# Side-chain substitutions in a nanobody against a HigA antidote protein

A binder at this site on the HigA-family addiction module antidote protein from Paracoccaceae must cover hydrophobic side chains while accommodating the charged groups beside them. The surface, formed by helices and adjoining loops, mixes phenylalanine and aliphatic residues with glutamates and an arginine. Burying the former is generally favorable, whereas burying a charge without a partner is costly.

Target sequence: MLQTLNSPTITEALDPVHPGEVLAEEFLAPKGLSAAALARHIGVPANRVSEIVAGRRAITGDTALRLAAAFGTSAEFWMGLQMRWELAVAARRGVGEVGPL

Starting nanobody: QVQLQESGGGSVQAGGSLKLSCAASGRTYLTFYLGWFRQAPGQDREFVATIDFFGSTEYADSVKGRFTISRDNAKNTGYLQMNSLKPEDTAVYYCAATILAGPWRVENMQYWGQGTQVTVSS

Structure prediction before any mutation:
Amino acid sequence: MLQTLNSPTITEALDPVHPGEVLAEEFLAPKGLSAAALARHIGVPANRVSEIVAGRRAITGDTALRLAAAFGTSAEFWMGLQMRWELAVAARRGVGEVGPL
Amino acid sequence: QVQLQESGGGSVQAGGSLKLSCAASGRTYLTFYLGWFRQAPGQDREFVATIDFFGSTEYADSVKGRFTISRDNAKNTGYLQMNSLKPEDTAVYYCAATILAGPWRVENMQYWGQGTQVTVSS
Repeated sequence: MLQTLNSPTITEALDPVHPGEVLAEEFLAPKGLSAAALARHIGVPANRVSEIVAGRRAITGDTALRLAAAFGTSAEFWMGLQMRWELAVAARRGVGEVGPL
Repeated sequence: QVQLQESGGGSVQAGGSLKLSCAASGRTYLTFYLGWFRQAPGQDREFVATIDFFGSTEYADSVKGRFTISRDNAKNTGYLQMNSLKPEDTAVYYCAATILAGPWRVENMQYWGQGTQVTVSS
């Protein structure tokens, strides 16, 4: 589901929120934890986490499971953020004229 | 930052029904779990029900079969349908939100509404 401008906050962006922004703002920053430190903790290459935080890399199922274990969320939380991001971006671009079969 | 606002509380006779609403605003991606807790006078706040973004639910034993939690993700609103109400259901009902996967305890909820009173008369 796409979040809309109808729910404004000081930190709410006009564009859809990439899961990496959520990771950085809601998890890394409050714990004073770097992307590199998180990558070491969850056993992935450092660039995987840094690229997610930068908004350049998608969260996969593997990453979602590792983040869930590290932070006590569900994996579904992370995959849900990724799903919403991908749908919002695709909807903004549009898919042309596709009618029902 | 998430703001939660409950509505729909009130007084009803035993056996009656009420439907509570919880409107979420702000960073609503932080409401992956929406839930209801309640607090009767002199008691601790206790878990009632929870629902995740995809519709998976869990209920306290005391309300199973009588209460139904739901959510409308497009409206960022959760609901608690309360049927077959008993005087023991009298409490202030609080909407709560978290991104943490259980247990469903007060200390694991990250955001709270102000509460809405439900009174069930015999």

All structures and outcomes described here are predicted by a model, and none has been measured. Numbering is sequential along each chain and follows no antibody scheme.

In the starting nanobody, CDR1 residues Arg27, Tyr29 and Leu30 gather around target Glu26, while Phe32 meets target Glu76 and Phe77. CDR2 contributes Phe53 and Phe54, and CDR3 contributes Ile99 and Ala101. Each mutant is compared with the parent sequence, meaning the best design up to that point.

## Leu30 to Ser and Trp104 to Tyr

With Leu30 changed to Ser and Trp104 to Tyr, the nanobody is predicted to bind much worse, and no reliable complex emerges. Leu30 lies against target Glu26, which the small, polar serine may cover poorly. Trp104 in CDR3 has no consistent target contact but could support its loop, so either substitution may be responsible.

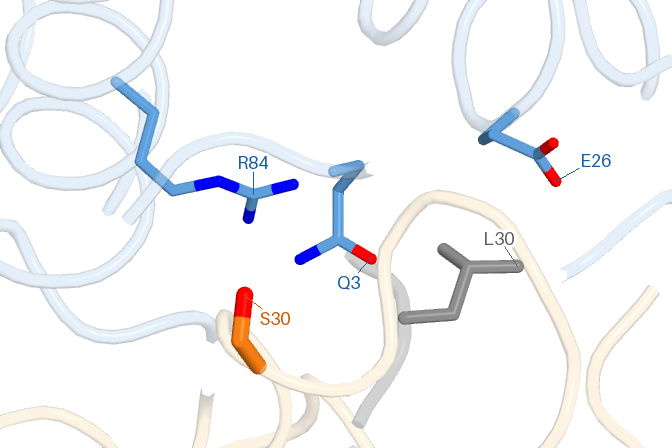
Leu30 to Ser, overlaid on the parent pose near target Glu26 and Arg84, with the old side chain gray, the new one orange and target residues blue. These views use one predicted model apiece and draw its polar contacts as dashes; the discussion ignores those that don't recur across predictions.

## Tyr33 to Asp and Phe54 to Leu

Predicted affinity decreases sharply when Tyr33 becomes Asp and Phe54 becomes Leu. In the parent, Tyr33 of CDR1 grazes target Ser74, and Phe54 covers target Glu76, Gly80 and Met83. The mutant docks differently, with Asp33 paired to target Arg84 and Leu54 against target Leu5. The new salt bridge evidently does not compensate for the original arrangement.

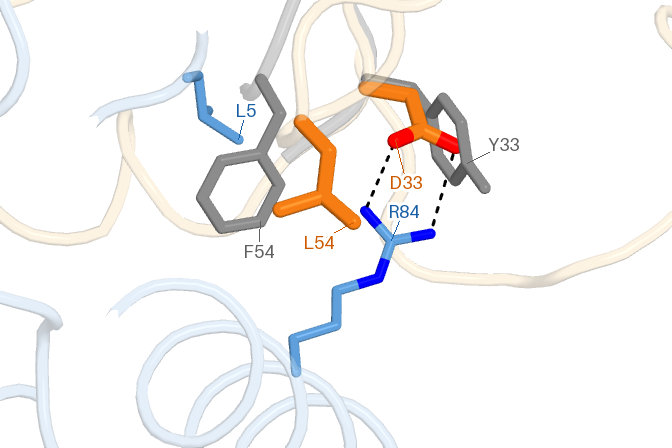
Tyr33 to Asp and Phe54 to Leu near target Leu5 and Arg84, with the parent overlaid on the new pose.

## Tyr29 to Lys

Replacing Tyr29 with Lys is far inferior by the score. The tyrosine rests against target Val17, Val22 and Leu81 and hydrogen-bonds to Glu26, whereas the mutant cannot be placed with confidence. Lysine could in principle pair with the glutamate, but its flexible, charged chain is probably a poor substitute for a ring among hydrophobic neighbors.

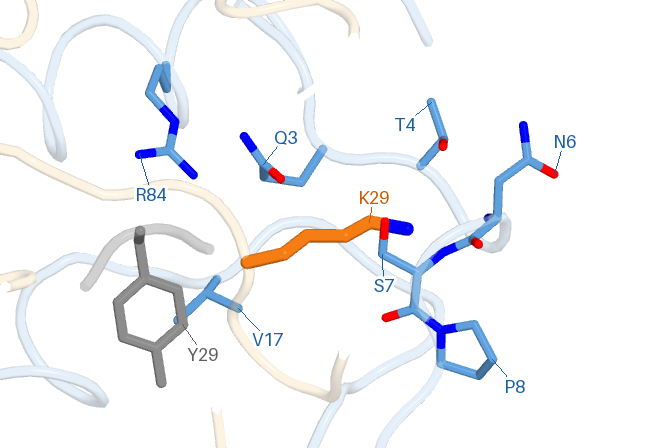
Tyr29 to Lys, overlaid on the parent pose, with target residues including Val17 and Arg84.

## Arg27 to Leu and Tyr29 to Asp

The mutant combining Arg27 to Leu with Tyr29 to Asp is predicted to bind far worse. Its pose is uncertain. Leucine cannot reproduce the salt bridges from Arg27 to target Glu25 and Glu26, and aspartate would bring negative charge toward Glu26 and the nearby hydrophobic patch. Both changes plausibly contribute.

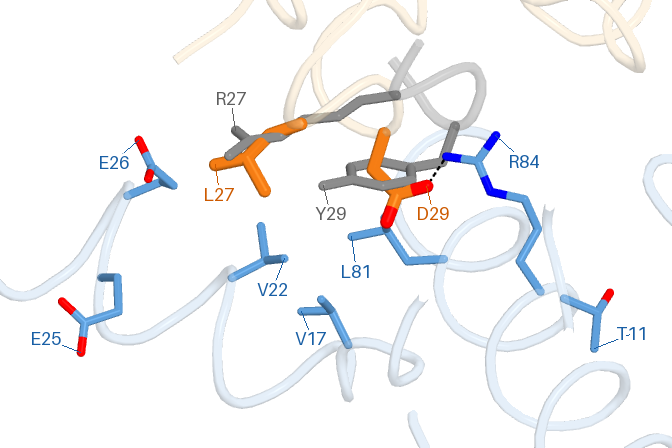
Arg27 to Leu and Tyr29 to Asp, with target Val17, Val22, Glu25, Glu26 and Leu81.

## Phe53 to Ile

Changing Phe53 to Ile decreases predicted affinity. Phenylalanine lies against target Arg84, which isoleucine only brushes, and binder Arg27 also loses its salt bridge to target Glu25. A flat ring probably offers the arginine a better surface than a short, branched side chain does.

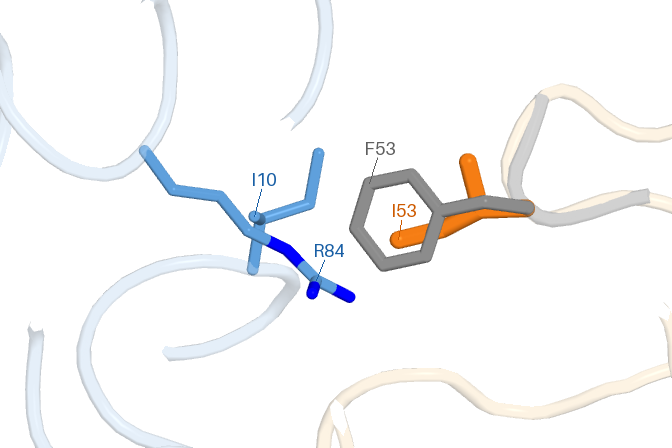
Phe53 to Ile near target Ile10 and Arg84, with the parent overlaid on the new pose.

## Arg27 to Ile and Tyr33 to Pro

Together, Arg27 to Ile and Tyr33 to Pro give a large decrease in predicted affinity. No dependable pose remains. Isoleucine removes the charge facing target Glu25 and Glu26, while proline may distort the backbone at a position that only skims target Ser74. The two effects cannot be separated.

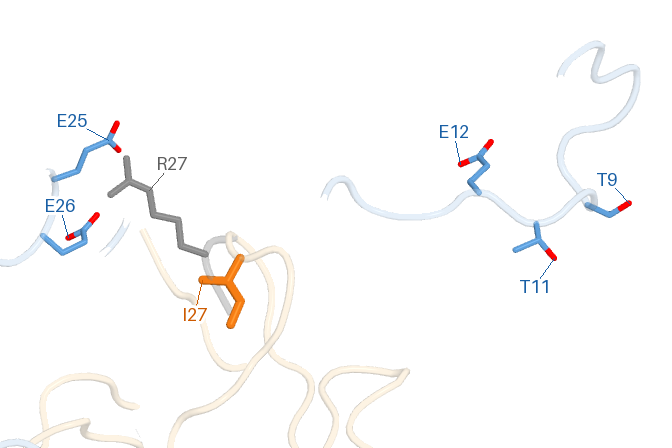
Arg27 to Ile, with target residues including Glu25 and Glu26.

## Arg27 to Lys

With Lys in place of Arg27, the nanobody is predicted to bind better. Lysine retains the salt bridge to target Glu26 but gives up the one to Glu25, which therefore appears dispensable. The contacts do not explain the gain itself. This mutant becomes the parent sequence.

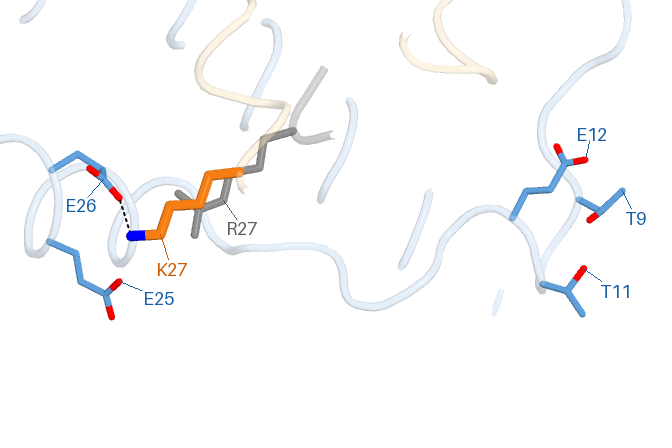
Arg27 to Lys, with target residues including Glu25 and Glu26.

## Tyr29 to Lys and Phe53 to Asp

Pairing Tyr29 to Lys with Phe53 to Asp is far inferior by the score. In a shifted pose, Lys29 still reaches target Val17 and Val22 but loses Leu81 and all contact with Glu26. Asp53 replaces the ring contact at target Arg84 with a salt bridge, which seems insufficient to offset the losses.

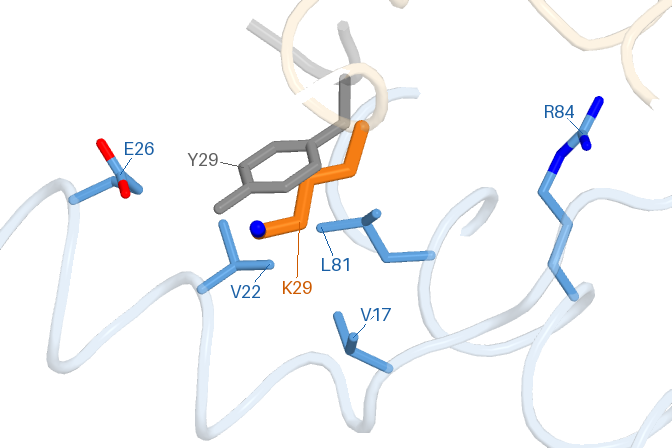
Tyr29 to Lys, with target Val17, Val22, Glu26, Leu81 and Arg84.

## Tyr29 to Phe

Substituting Phe for Tyr29 greatly decreases predicted affinity. The binding geometry becomes uncertain, although only a hydroxyl has been removed. Phenylalanine could still offer a ring to target Val17, Val22 and Leu81, so the result suggests that the hydrogen bond to Glu26 is central to the tyrosine's role.

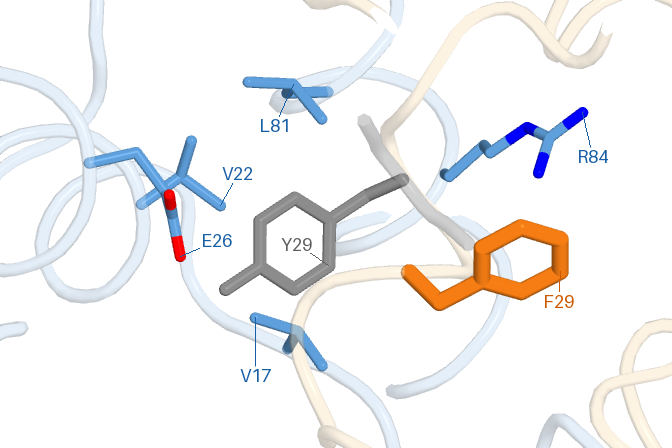
Tyr29 to Phe, with target Val17, Val22, Glu26, Leu81 and Arg84.

## Leu30 to Arg and Ala101 to Leu

A mutant carrying Leu30 to Arg and Ala101 to Leu is predicted to bind much worse. The model finds no convincing placement for it. In the parent, Leu30 touches target Glu26, while Ala101 sits against target Ser74 and forms a backbone hydrogen bond with Gly72. Either larger side chain might crowd its surroundings, despite arginine's charge complementing Glu26.

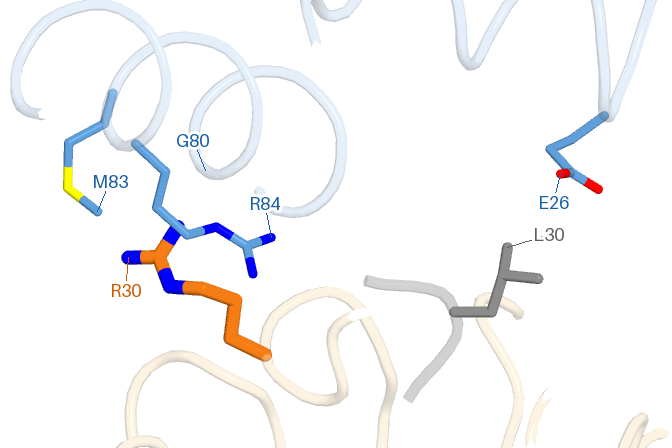
Leu30 to Arg, overlaid on the parent pose, with target Glu26, Gly80, Met83 and Arg84.

## Phe54 to Leu

On its own, Phe54 to Leu is inferior by the score. Leucine keeps contact with target Glu76 but no longer reaches Gly80 or Met83. Glycine leaves the helix surface exposed, and a broad ring probably spans it better. The milder decline suggests that Asp33 added to the earlier double mutant's loss.

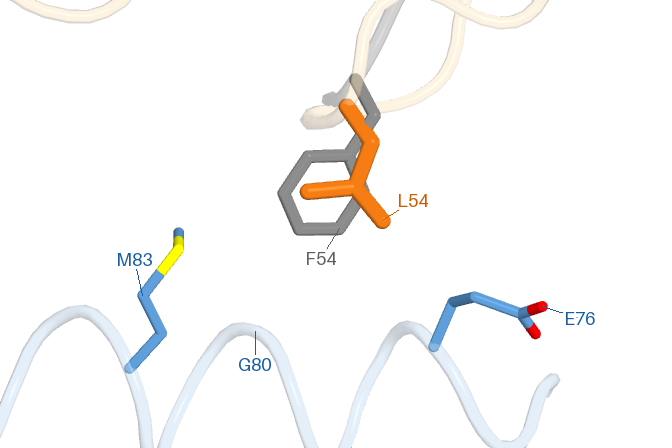
Phe54 to Leu, with target Glu76, Gly80 and Met83.

## Phe53 to Met and Ile99 to Ala

Predicted affinity decreases with Phe53 changed to Met and Ile99 to Ala. Methionine maintains contact with target Arg84, but alanine keeps only Phe77 from isoleucine's contacts with target Phe27, Thr73 and Phe77. Binder Tyr29 also stops resting against target Glu26. An underfilled hydrophobic site is a plausible cause, though methionine may contribute.

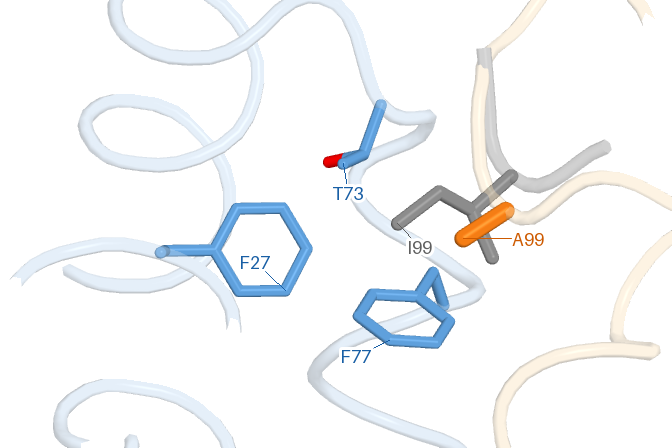
Ile99 to Ala, with target Phe27, Thr73 and Phe77.

## Phe53 to Tyr and Ala101 to Asn

The combination of Phe53 to Tyr and Ala101 to Asn is superior by the score. Tyrosine preserves an aromatic ring against target Arg84. Asparagine keeps the backbone hydrogen bond to target Gly72 and the contact with Ser74, and additionally reaches Thr73. A small amide may suit this polar loop, but neither substitution can be credited alone. Both enter the parent sequence.

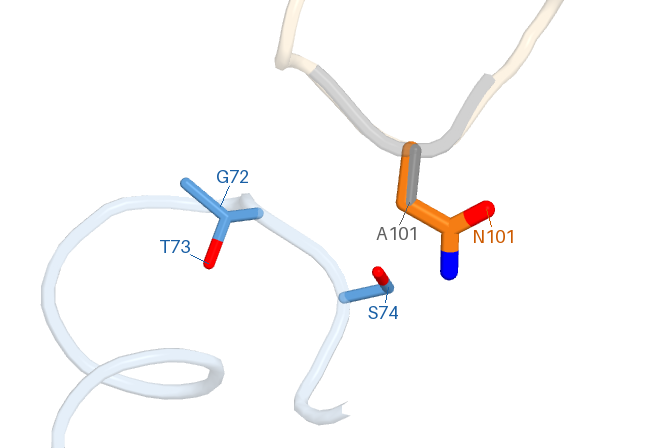
Ala101 to Asn, with target Gly72, Thr73 and Ser74.

## Tyr29 to Ile

When Ile replaces Tyr29, the nanobody is predicted to bind far worse, with no well-defined complex. Isoleucine is chemically compatible with target Val17, Val22 and Leu81, but it is shorter and cannot hydrogen-bond to Glu26. As with phenylalanine, hydrophobicity alone appears inadequate.

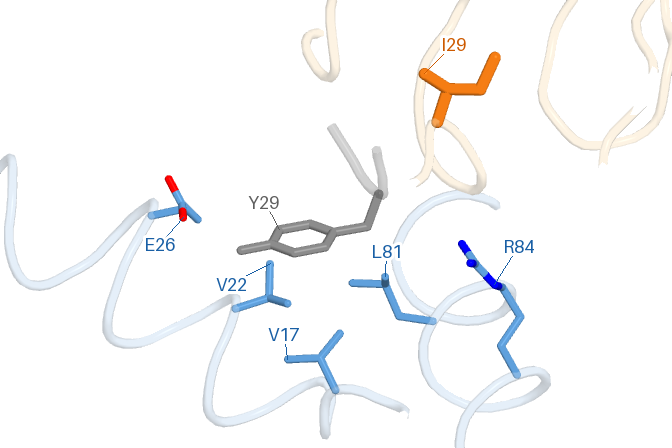
Tyr29 to Ile, overlaid on the parent pose, with target Val17, Val22, Glu26, Leu81 and Arg84.

## Lys27 to Tyr and Tyr29 to His

Introducing Lys27 to Tyr alongside Tyr29 to His decreases predicted affinity. The pose shifts, and Tyr27 leans on target Glu26 without a salt bridge. His29 retains target Val17 and Leu81 but loses Val22 and Glu26. Binder Gln1 gains a hydrogen bond to Glu26, which may partly replace the lost polar interactions.

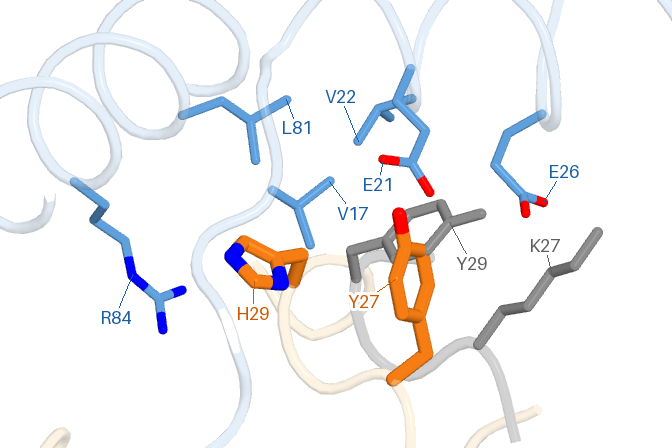
Lys27 to Tyr and Tyr29 to His, with target residues including Val17, Val22, Glu26 and Leu81.

## Leu100 to Ile

Exchanging Leu100 for Ile leaves predicted affinity essentially unchanged. Both isomers make only glancing contact with target Phe71 and Gly72, so branching probably matters little at this CDR3 position. The parent sequence keeps leucine.

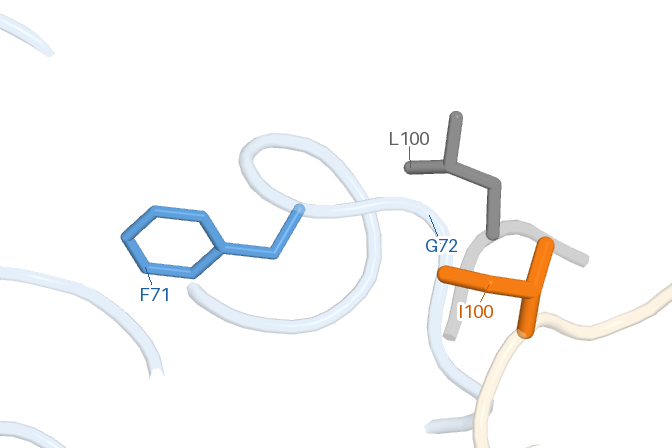
Leu100 to Ile, with target Phe71 and Gly72.

## Ile99 to Val and Pro103 to Ala

Predicted affinity increases when Ile99 becomes Val and Pro103 becomes Ala. Valine releases target Thr73 but, unlike Ala99, retains both Phe27 and Phe77. Neither residue at position 103 consistently touches the target. Binder Asn101 trades its packing against target Ser74 for hydrogen bonds to the backbone of Thr73 and Ser74. A smaller side chain, the removal of proline, or both may let CDR3 settle more favorably. Both substitutions are carried forward.

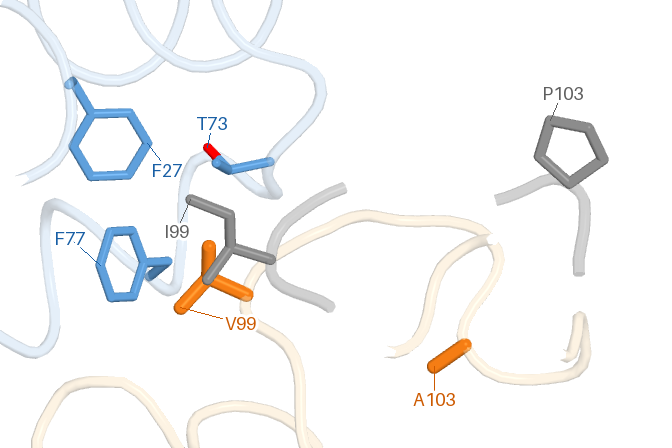
Ile99 to Val and Pro103 to Ala, with target Phe27, Thr73 and Phe77.

## Tyr29 to Phe and Tyr33 to Ser

Tyr29 to Phe together with Tyr33 to Ser is far inferior by the score, and yields no trustworthy pose. Position 29 loses the hydroxyl that bonds to target Glu26, and position 33 loses a ring that lightly touches target Ser74. The earlier single mutant suggests that Phe29 could account for the decline, leaving serine's effect unresolved.

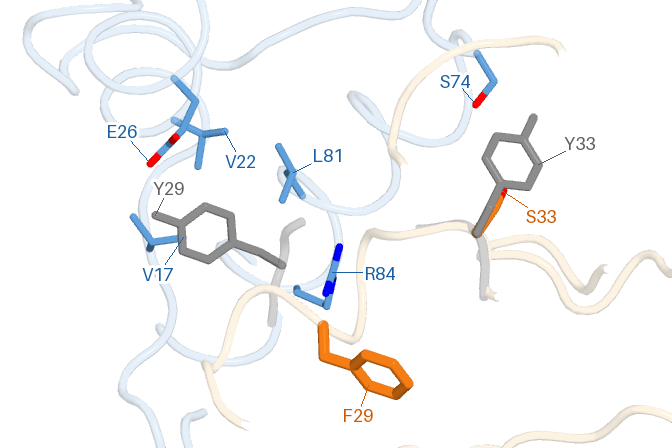
Tyr29 to Phe and Tyr33 to Ser, overlaid on the parent pose, with target residues including Val17, Val22, Glu26 and Ser74.

## The resulting design and the requirements of the site

The best design combines Arg27 to Lys, Phe53 to Tyr, Ile99 to Val, Ala101 to Asn and Pro103 to Ala. It is predicted to bind far better than the starting nanobody, and its interface is modelled with confidence.

Final nanobody: QVQLQESGGGSVQAGGSLKLSCAASGKTYLTFYLGWFRQAPGQDREFVATIDYFGSTEYADSVKGRFTISRDNAKNTGYLQMNSLKPEDTAVYYCAATVLNGAWRVENMQYWGQGTQVTVSS

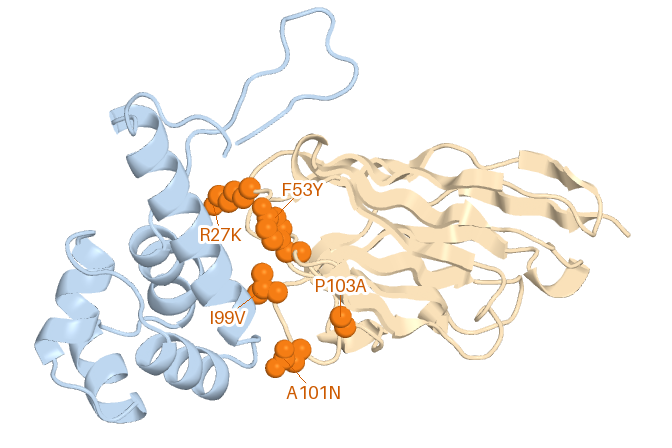
The final complex, with the target pale blue, the nanobody pale orange and the side chains that differ from the start as orange spheres.

The predictions most clearly favor tyrosine at binder position 29, with its ring against target Val17 and Val22 and its hydroxyl bonded to Glu26. That glutamate also takes a positive partner at position 27, preferably lysine, and contact from Leu30.

Elsewhere, the models favor aromatic rings at binder position 53, against target Arg84, and position 54, across target Glu76, Gly80 and Met83. Phe32 meets target Glu76 and Phe77 but was never varied. In CDR3, the favored combination has a branched hydrophobic residue at 99 reaching target Phe27 and Phe77, asparagine at 101 bonding to the backbone from Gly72 to Ser74, and alanine at 103, although these were changed only in pairs.

The predictions argue against replacing Tyr29, removing the charge at 27, substituting branched aliphatic residues for the CDR2 rings, or pursuing a salt bridge to Arg84 at the expense of existing contacts. They also suggest caution at Leu30 and Tyr33, where every change, always made alongside another, sharply decreases predicted affinity.